Client: The target is a DUF29 domain-containing protein from Cyanophyceae.

Target sequence: MQSLKKVNLKDLYNEDYLAWYEVTLEQIKRKNITDLDLDSLKEVLENLVRDIKRSGESYLKQIIIHLLLIEYWDSEKINHRHWAAEITNFRDELETDMTNNLRKHLEKERENIYKKSVKYVLIKTGLNKKIFPNQCPYTLVQLLDDNWFPHNIDLTKFYP

Starting minibinder: DMLKDLKKLRKKFKKIKKKLDKLKKEKKKGKESKDSKKKAEELEKEMIDLFKEQREFQKKYKNSSDPEFFEKFFYPFDRRMDQRFFEYEDYAD

Computed backbone of the complex, before any changes:
């Protein structure tokens, strides 16, 4: 038996998040604004926004990293086919969650994500920092394009 | 021989994972110390060294024509190495 007046929503938020969610949704459905836990609801919305942005940034970083590996780590060409498949997978994941707001956010963060990507690629490959451009050489359109790879690499050679 | 060398890399990876998990647990409990920062710096060095060993592994076997080994064992391990470093970056930020 559920009674909205008997439940301390702040405590419920911390102790049983699913139960808090269900009670809060029922309050909204019944237009019971007076008892709404605004502080916890604000936190939920902020966390959701942050999670979406972090997920998108992670996928874009993976795309950039693997493009850099393909373009600049020539001594490891045997791996280029695998990295192209990874890029395809990350592009598919990012497309599933893409919205206009996420796209704007990723464009804003593209250079920062590139700098982090180069930092990691240097650790992974041991290559000289000077071979990498100071600014991201890939546009967001290119990064998100399932058919685009640098230098028109023959994908039939990398995909059987 | 190739599997034996990869198992050595995996063993070092597990050791690094345990150290990172311990640091993350301490940070979550609010028990970070000066010692924690030093341990994190040492862990970063260990990860950099492990990436170097992975590069040497790839170099040693780059003329191998065993694509099934790479698909089954090496690429999953390579993916885990990437993920571990990103977890470290999140911890260190």
């Amino acid at each position: 038996m559920q009674s909205l007046k008997k439940v301390n929503l702040k405590d419920l938020y911390n102790e049983d998040y699913l139960a808090w969610y269900e009670v809060t949704l029922e309050q909204i459905k019944r237009k019971n604004i007076t008892d709404l836990d605004l502080d916890s609801l604000k936190e939920v919305l902020e966390n959701l926004v942050r999670d979406i942005k972090r997920s998108g940034e992670s996928y874009l970083k993976q795309i950039i990293i693997h493009l850099l590996l393909i373009e600049y780590w020539d001594s490891e060409k045997i791996n280029h086919r695998h990295w192209a498949a990874e890029i395809t997978n990350f592009r598919d994941e990012l497309e599933t969650d893409m919205t206009n707001n996420l796209r704007k956010h990723l464009e804003k963060e593209r250079e920062n994500i590139y700098k982090k990507s180069v930092k990691y690629v240097l650790i992974k490959t041991g290559l000289n920092k000077k071979i990498f451009p100071n600014q991201c050489p890939y546009t967001l359109v290119q990064l998100l394009d399932d058919n685009w790879f640098p230098h028109n690499i023959d994908l039939t050679k990398f995909y059987p | 021989d190739m599997l034996k060398d990869l198992k050595k890399l995996r063993k070092k990876f597990k050791k690094i994972k345990k150290k990172l998990d311990k640091l993350k647990k301490e940070k979550k409990k609010g028990k970070e110390s000066k010692d924690s920062k030093k341990k994190a710096e040492e862990l970063e060095k260990e990860m950099i060294d492990l990436f170097k060993e992975q590069r040497e592994f790839q170099k040693k076997y780059k003329n191998s024509s065993d694509p099934e080994f790479f698909e089954k064992f090496f690429y999953p391990f390579d993916r885990r190495m990437d993920q571990r470093f990103f977890e470290y970056e999140d911890y260190a930020d």

Consultant: All structures and binding changes here come from computational prediction rather than measurement.

Client: The first mutant is R55M, F70V and Y75F. Binder Arg55 hydrogen-bonds to the target backbone from Ile123 to Thr125, Tyr75 hydrogen-bonds to target Asn79, and Phe70 grazes that asparagine. What happens?

Consultant: Predicted binding is far weaker, with no reliable placement on the target. Methionine and phenylalanine cannot make those side-chain hydrogen bonds, a plausible cause, though the substitutions cannot be judged separately.

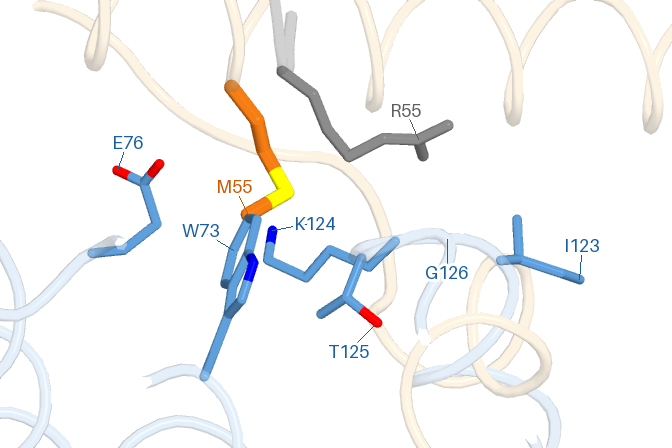
R55M overlaid on the starting pose near target Trp73 and Ile123 to Gly126, with the old side chain gray, the new orange and the target blue. Here and below, any dashes link polar atoms that lie close in one sampled model; the discussion ignores those that don't recur across predictions.

Client: What about E42K, R79E and E89D? Binder Arg79 and Glu89 form salt bridges with target Glu86 and Lys61, respectively; Glu42 has no lasting contact.

Consultant: This is expected to reduce affinity sharply, so the starting design stays. No dependable complex emerges, but Glu79 probably repels target Glu86, and the shorter Asp89 may struggle to reach its lysine.

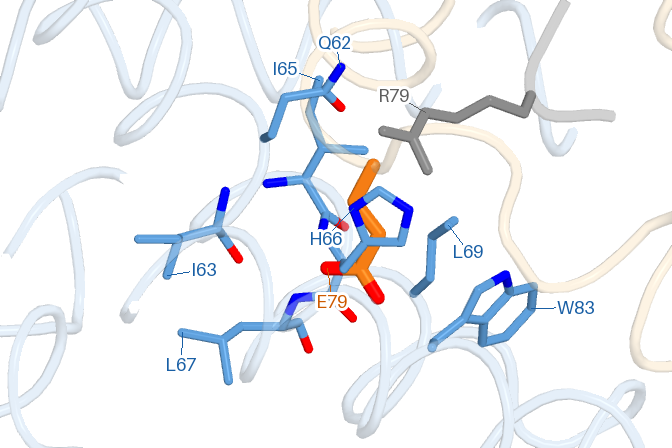
R79E overlaid on the starting pose, with target Gln62, His66 and Trp83.

Client: And F70R with D82M? Binder Phe70 skims target Asn79, while Asp82 hydrogen-bonds to target Tyr120 and pairs with target Lys124.

Consultant: The pair is predicted to be helpful and gives the best design so far. Arg70 meets target Ile78, and Met82 nestles against target Gln62, His66 and Tyr120. That site may prefer a flexible, nonpolar side chain to a charge that is costly to bury, though either substitution could supply the gain.

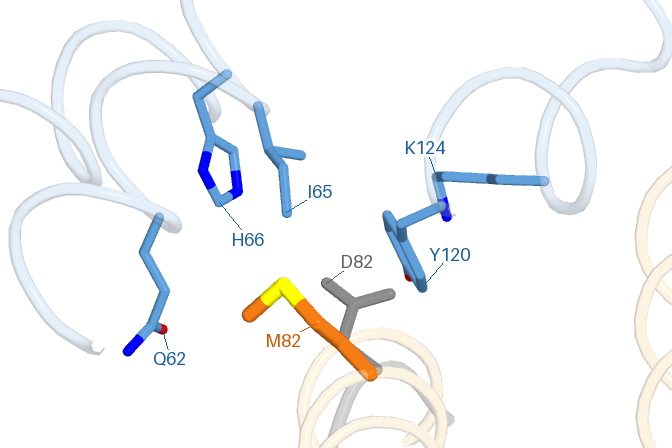
D82M with target Gln62, His66, Tyr120 and Lys124.

Client: How do K14E, P67A and R84M fare? None of these binder positions consistently touches the target.

Consultant: They are expected to enhance affinity, and all are carried forward. The new residues make no regular contact either, so contacts do not explain the gain. An effect on the binder's own helices is possible.

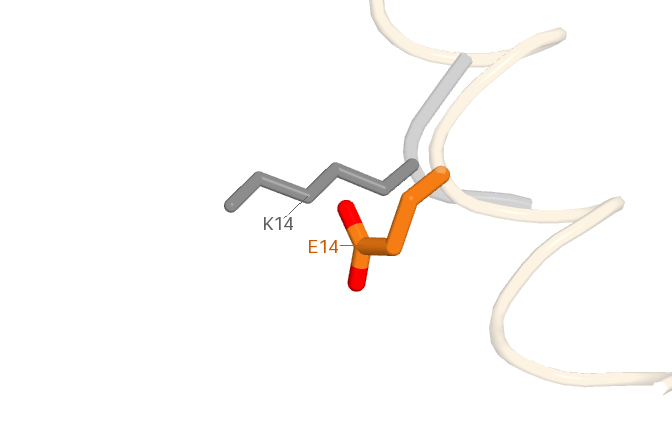
K14E, with no target residue near enough to show.

Client: Next are F85H and D93A. Binder Phe85 rests against target Tyr120 and Ile123, and the terminal Asp93 brushes target Lys116.

Consultant: They are predicted to be harmless, but bring no gain and are not kept. His85 retains both partners, suggesting that a more polar ring can serve. Ala93 gives up only a marginal contact.

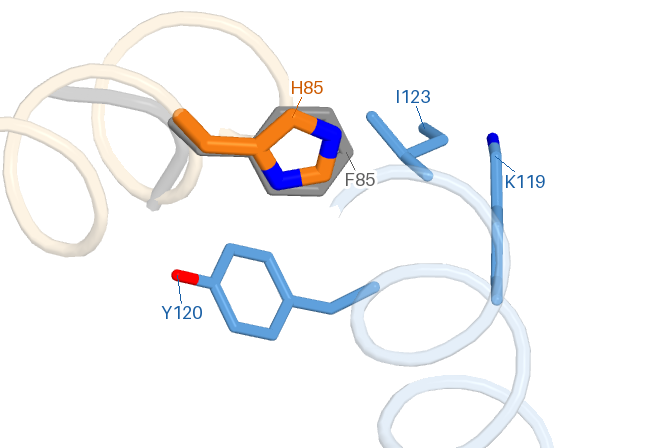
F85H beside target Lys119, Tyr120 and Ile123.

Client: What of F51D, E71L and R79H? Binder Phe51 lies against target Tyr120, Ile123 and Lys124, Glu71 grazes target His82, and Arg79 pairs with target Glu86.

Consultant: This mutant is expected to be a much weaker binder. Asp51 trades the ring's packing for a salt bridge to target Lys124, His79 loses its bridge, and Leu71 stays peripheral. Binder Arg55 and Gln58 also lose contacts. The new charge pair probably cannot repay these combined losses.

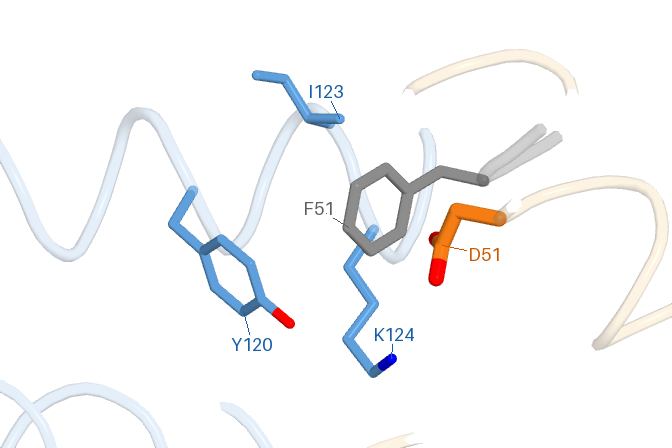
F51D with target Tyr120, Ile123 and Lys124.

Client: Consider I48E, R55Y and F86W. Binder Ile48 touches target Ile123, and Phe86 covers target Lys61, Gln62 and Ile65. Arg55 lies along target Trp73 while hydrogen-bonding to the backbone of target Ile123 and Lys124.

Consultant: The set is predicted to be severely damaging. Tyr55 keeps only the tryptophan contact, Glu48 puts a charge against nonpolar target Ile123, and Trp86 leaves target Gln62 while reaching Lys116 and Tyr120. Losing the backbone hydrogen bonds is one likely contributor.

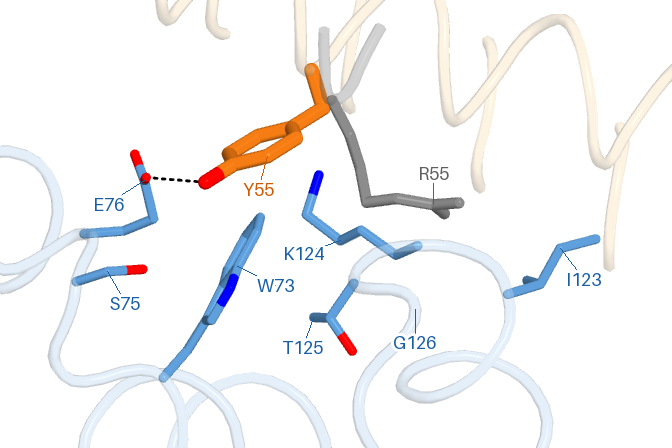
R55Y near target Trp73 and Ile123 to Gly126.

Client: What if R55V accompanies M82F? Binder Arg55 holds that backbone, and Met82 sits among target Gln62, His66 and Tyr120.

Consultant: Predicted binding is much weaker than for the best design so far. Val55 touches only target Trp73, and Phe82 loses target Gln62. Valine has neither arginine's reach nor its hydrogen-bond donors, and a rigid ring may fit position 82 less well.

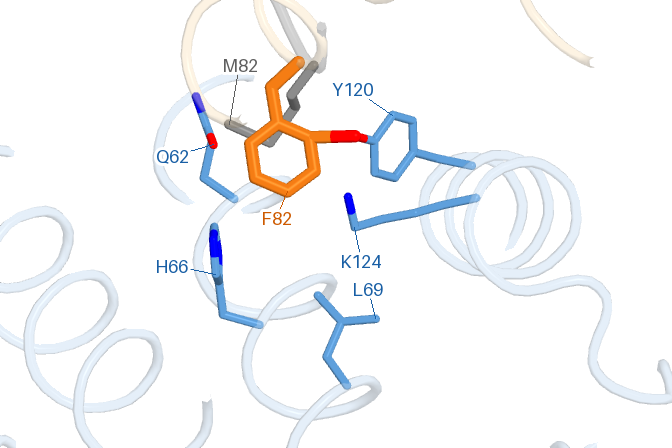
M82F among target Gln62, His66 and Tyr120.

Client: And R55Q with F86Q? These replace the binder's backbone-binding arginine and its ring over target Lys61, Gln62 and Ile65.

Consultant: Together they are predicted to be harmful, though less drastically. Gln55 contacts only target Thr125, Gln86 swaps packing for a hydrogen bond to target Lys61, and binder Gln58 loses its bond to target Glu76. Glutamine seems too short to mimic arginine, although the missing ring may matter too.

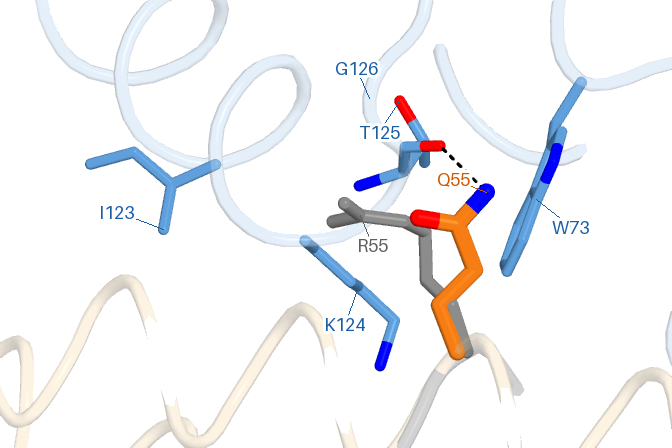
R55Q with target Trp73, Lys124 and Thr125.

Client: How about K62E and E71Y? Lys62, in a binder loop, hydrogen-bonds to the backbone of target Ser75, and Glu71 just reaches target His82.

Consultant: Both are predicted to be tolerated, without displacing the best design so far. Glu62 loses the bond and sits near the like charge of target Glu76, while Tyr71 remains marginal. Perhaps solvent exposure softens the repulsion.

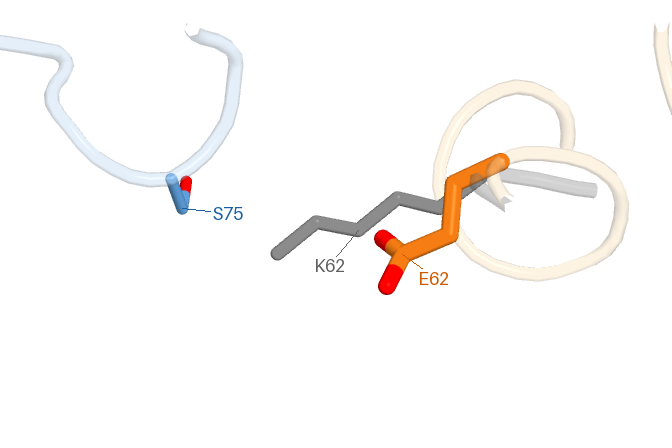
K62E beside target Ser75.

Client: Then F51Y and F86L? Binder Phe51 contacts target Tyr120, Ile123 and Lys124, and Phe86 contacts target Lys61, Gln62 and Ile65.

Consultant: Predicted binding is about the same, so neither is adopted. Tyr51 preserves the packing and adds a hydrogen bond to target Tyr120, while Leu86 loses only target Ile65. Binder Glu44 and Gln83 gain polar contacts with target Lys119 and Gln62. Keeping most of the hydrophobic contact may suffice, or gains may offset losses.

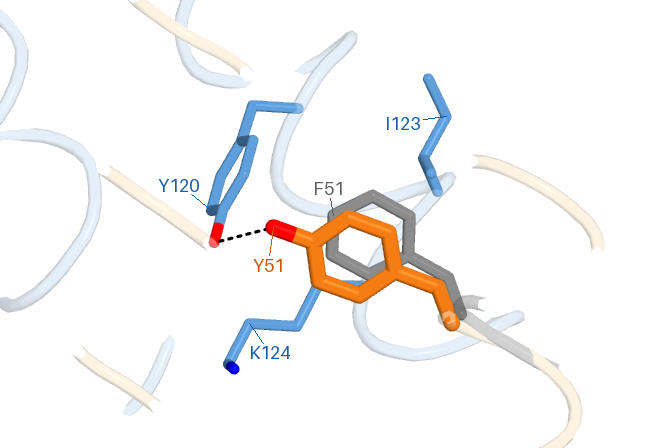
F51Y against target Tyr120, Ile123 and Lys124.

Client: What do E44L, Y75Q and F86Y do? Binder Glu44 brushes target Lys119, Tyr75 hydrogen-bonds to target Asn79 and leans on target His82, and Phe86 covers the patch around target Ile65.

Consultant: They are expected to reduce affinity greatly. The binder's placement is too uncertain to read new contacts. Both mutants replacing Tyr75 fare badly, which suggests it matters, but neither isolates it, and burying the hydroxyl of Tyr86 could also be costly.

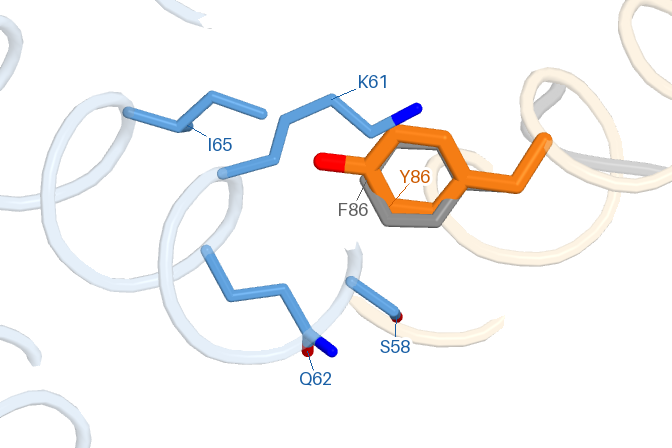
F86Y overlaid on the earlier pose, with target Lys61, Gln62 and Ile65.

Client: And I48T with F85Y? Both binder residues touch target Ile123, and Phe85 also meets target Tyr120.

Consultant: Expected affinity hardly moves, and the best design so far stands. Thr48 retains only a glancing contact, while Tyr85 keeps both partners. Close packing at position 48 appears dispensable.

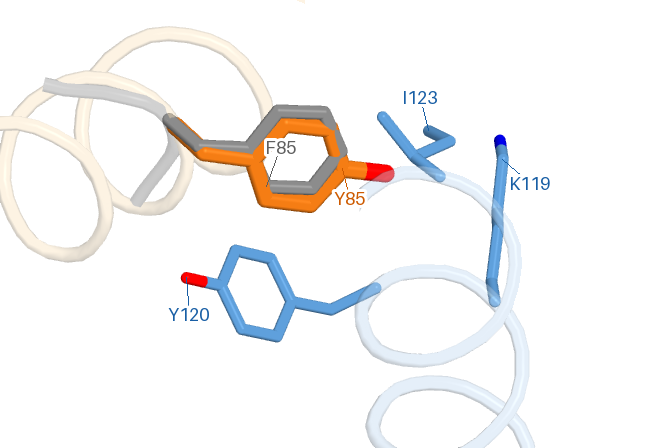
F85Y near target Lys119, Tyr120 and Ile123.

Client: Suppose F85Y comes with F51W instead. Both original binder rings lie against target Tyr120 and Ile123, with Phe51 also reaching target Lys124.

Consultant: The mutant is expected to be an equally strong binder, roughly, and is set aside. Both new rings keep those contacts, so this surface seems to accept aromatics of different sizes.

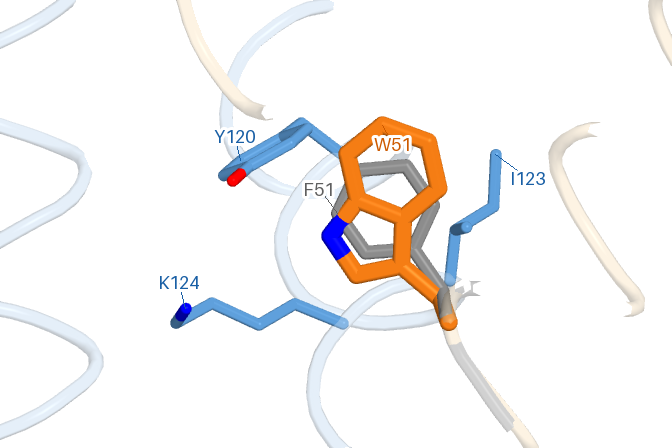
F51W with target Tyr120, Ile123 and Lys124.

Client: What about Q58N, K62L and D93N? Binder Gln58 hydrogen-bonds to target Glu76, Lys62 bonds to the backbone of target Ser75, and Asp93 skims target Lys116.

Consultant: These are predicted to be harmless but no improvement. Asn58 keeps its hydrogen bond, Leu62 settles against target Glu76 and Ile78, and Asn93 has no lasting partner. Binder Glu89 switches from target Lys61 to Lys119. The new contacts may simply balance the lost ones.

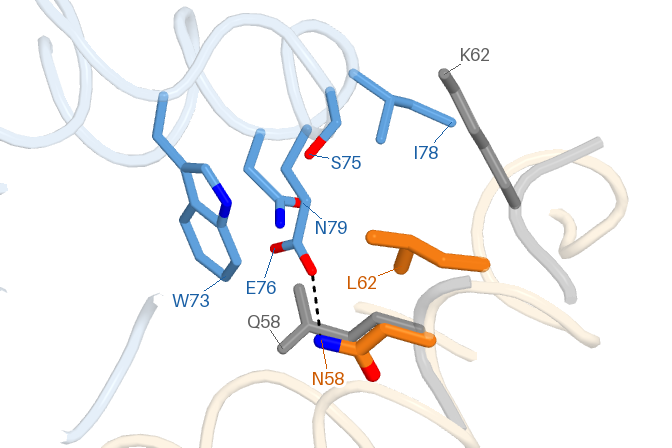
K62L and Q58N near target Ser75, Glu76 and Ile78.

Client: Which design is best overall?

Consultant: The predictions favor the one carrying K14E, P67A, F70R, D82M and R84M: DMLKDLKKLRKKFEKIKKKLDKLKKEKKKGKESKDSKKKAEELEKEMIDLFKEQREFQKKYKNSSDAEFREKFFYPFDRRMMQMFFEYEDYAD

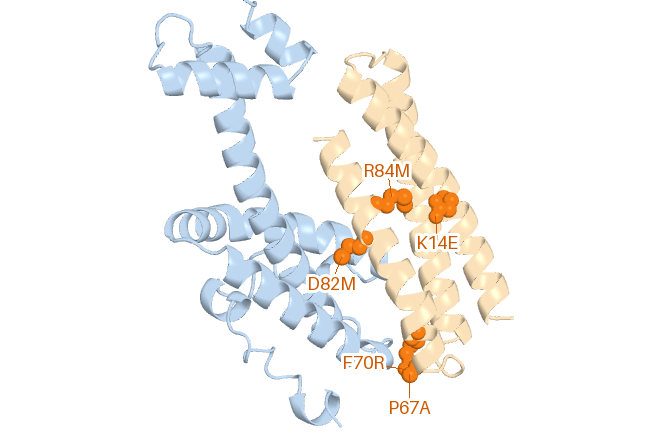
The final complex, with the target pale blue, the binder pale orange and side chains changed from the start as orange spheres.

Client: So what does this target want from a binder?

Consultant: The predictions favor polar anchors around hydrophobic packing, supplied by the binder's second and third helices. Since substitutions come in groups, each preference is an inference. The best supported is Arg55, bonding to the backbone of target Ile123 and Lys124. Tyr75 against target Asn79 and His82, and Arg79 opposite target Glu86, also look important.

For packing, they favor rings at binder positions 51 and 85 over target Tyr120 and Ile123, phenylalanine or leucine at 86, and Met82 near target His66 together with Arg70 near target Ile78. Binder positions 62, 71 and 93 look permissive. The predictions argue against replacing Arg55 or Tyr75, putting an acid at 51, or removing the positive charge at 79.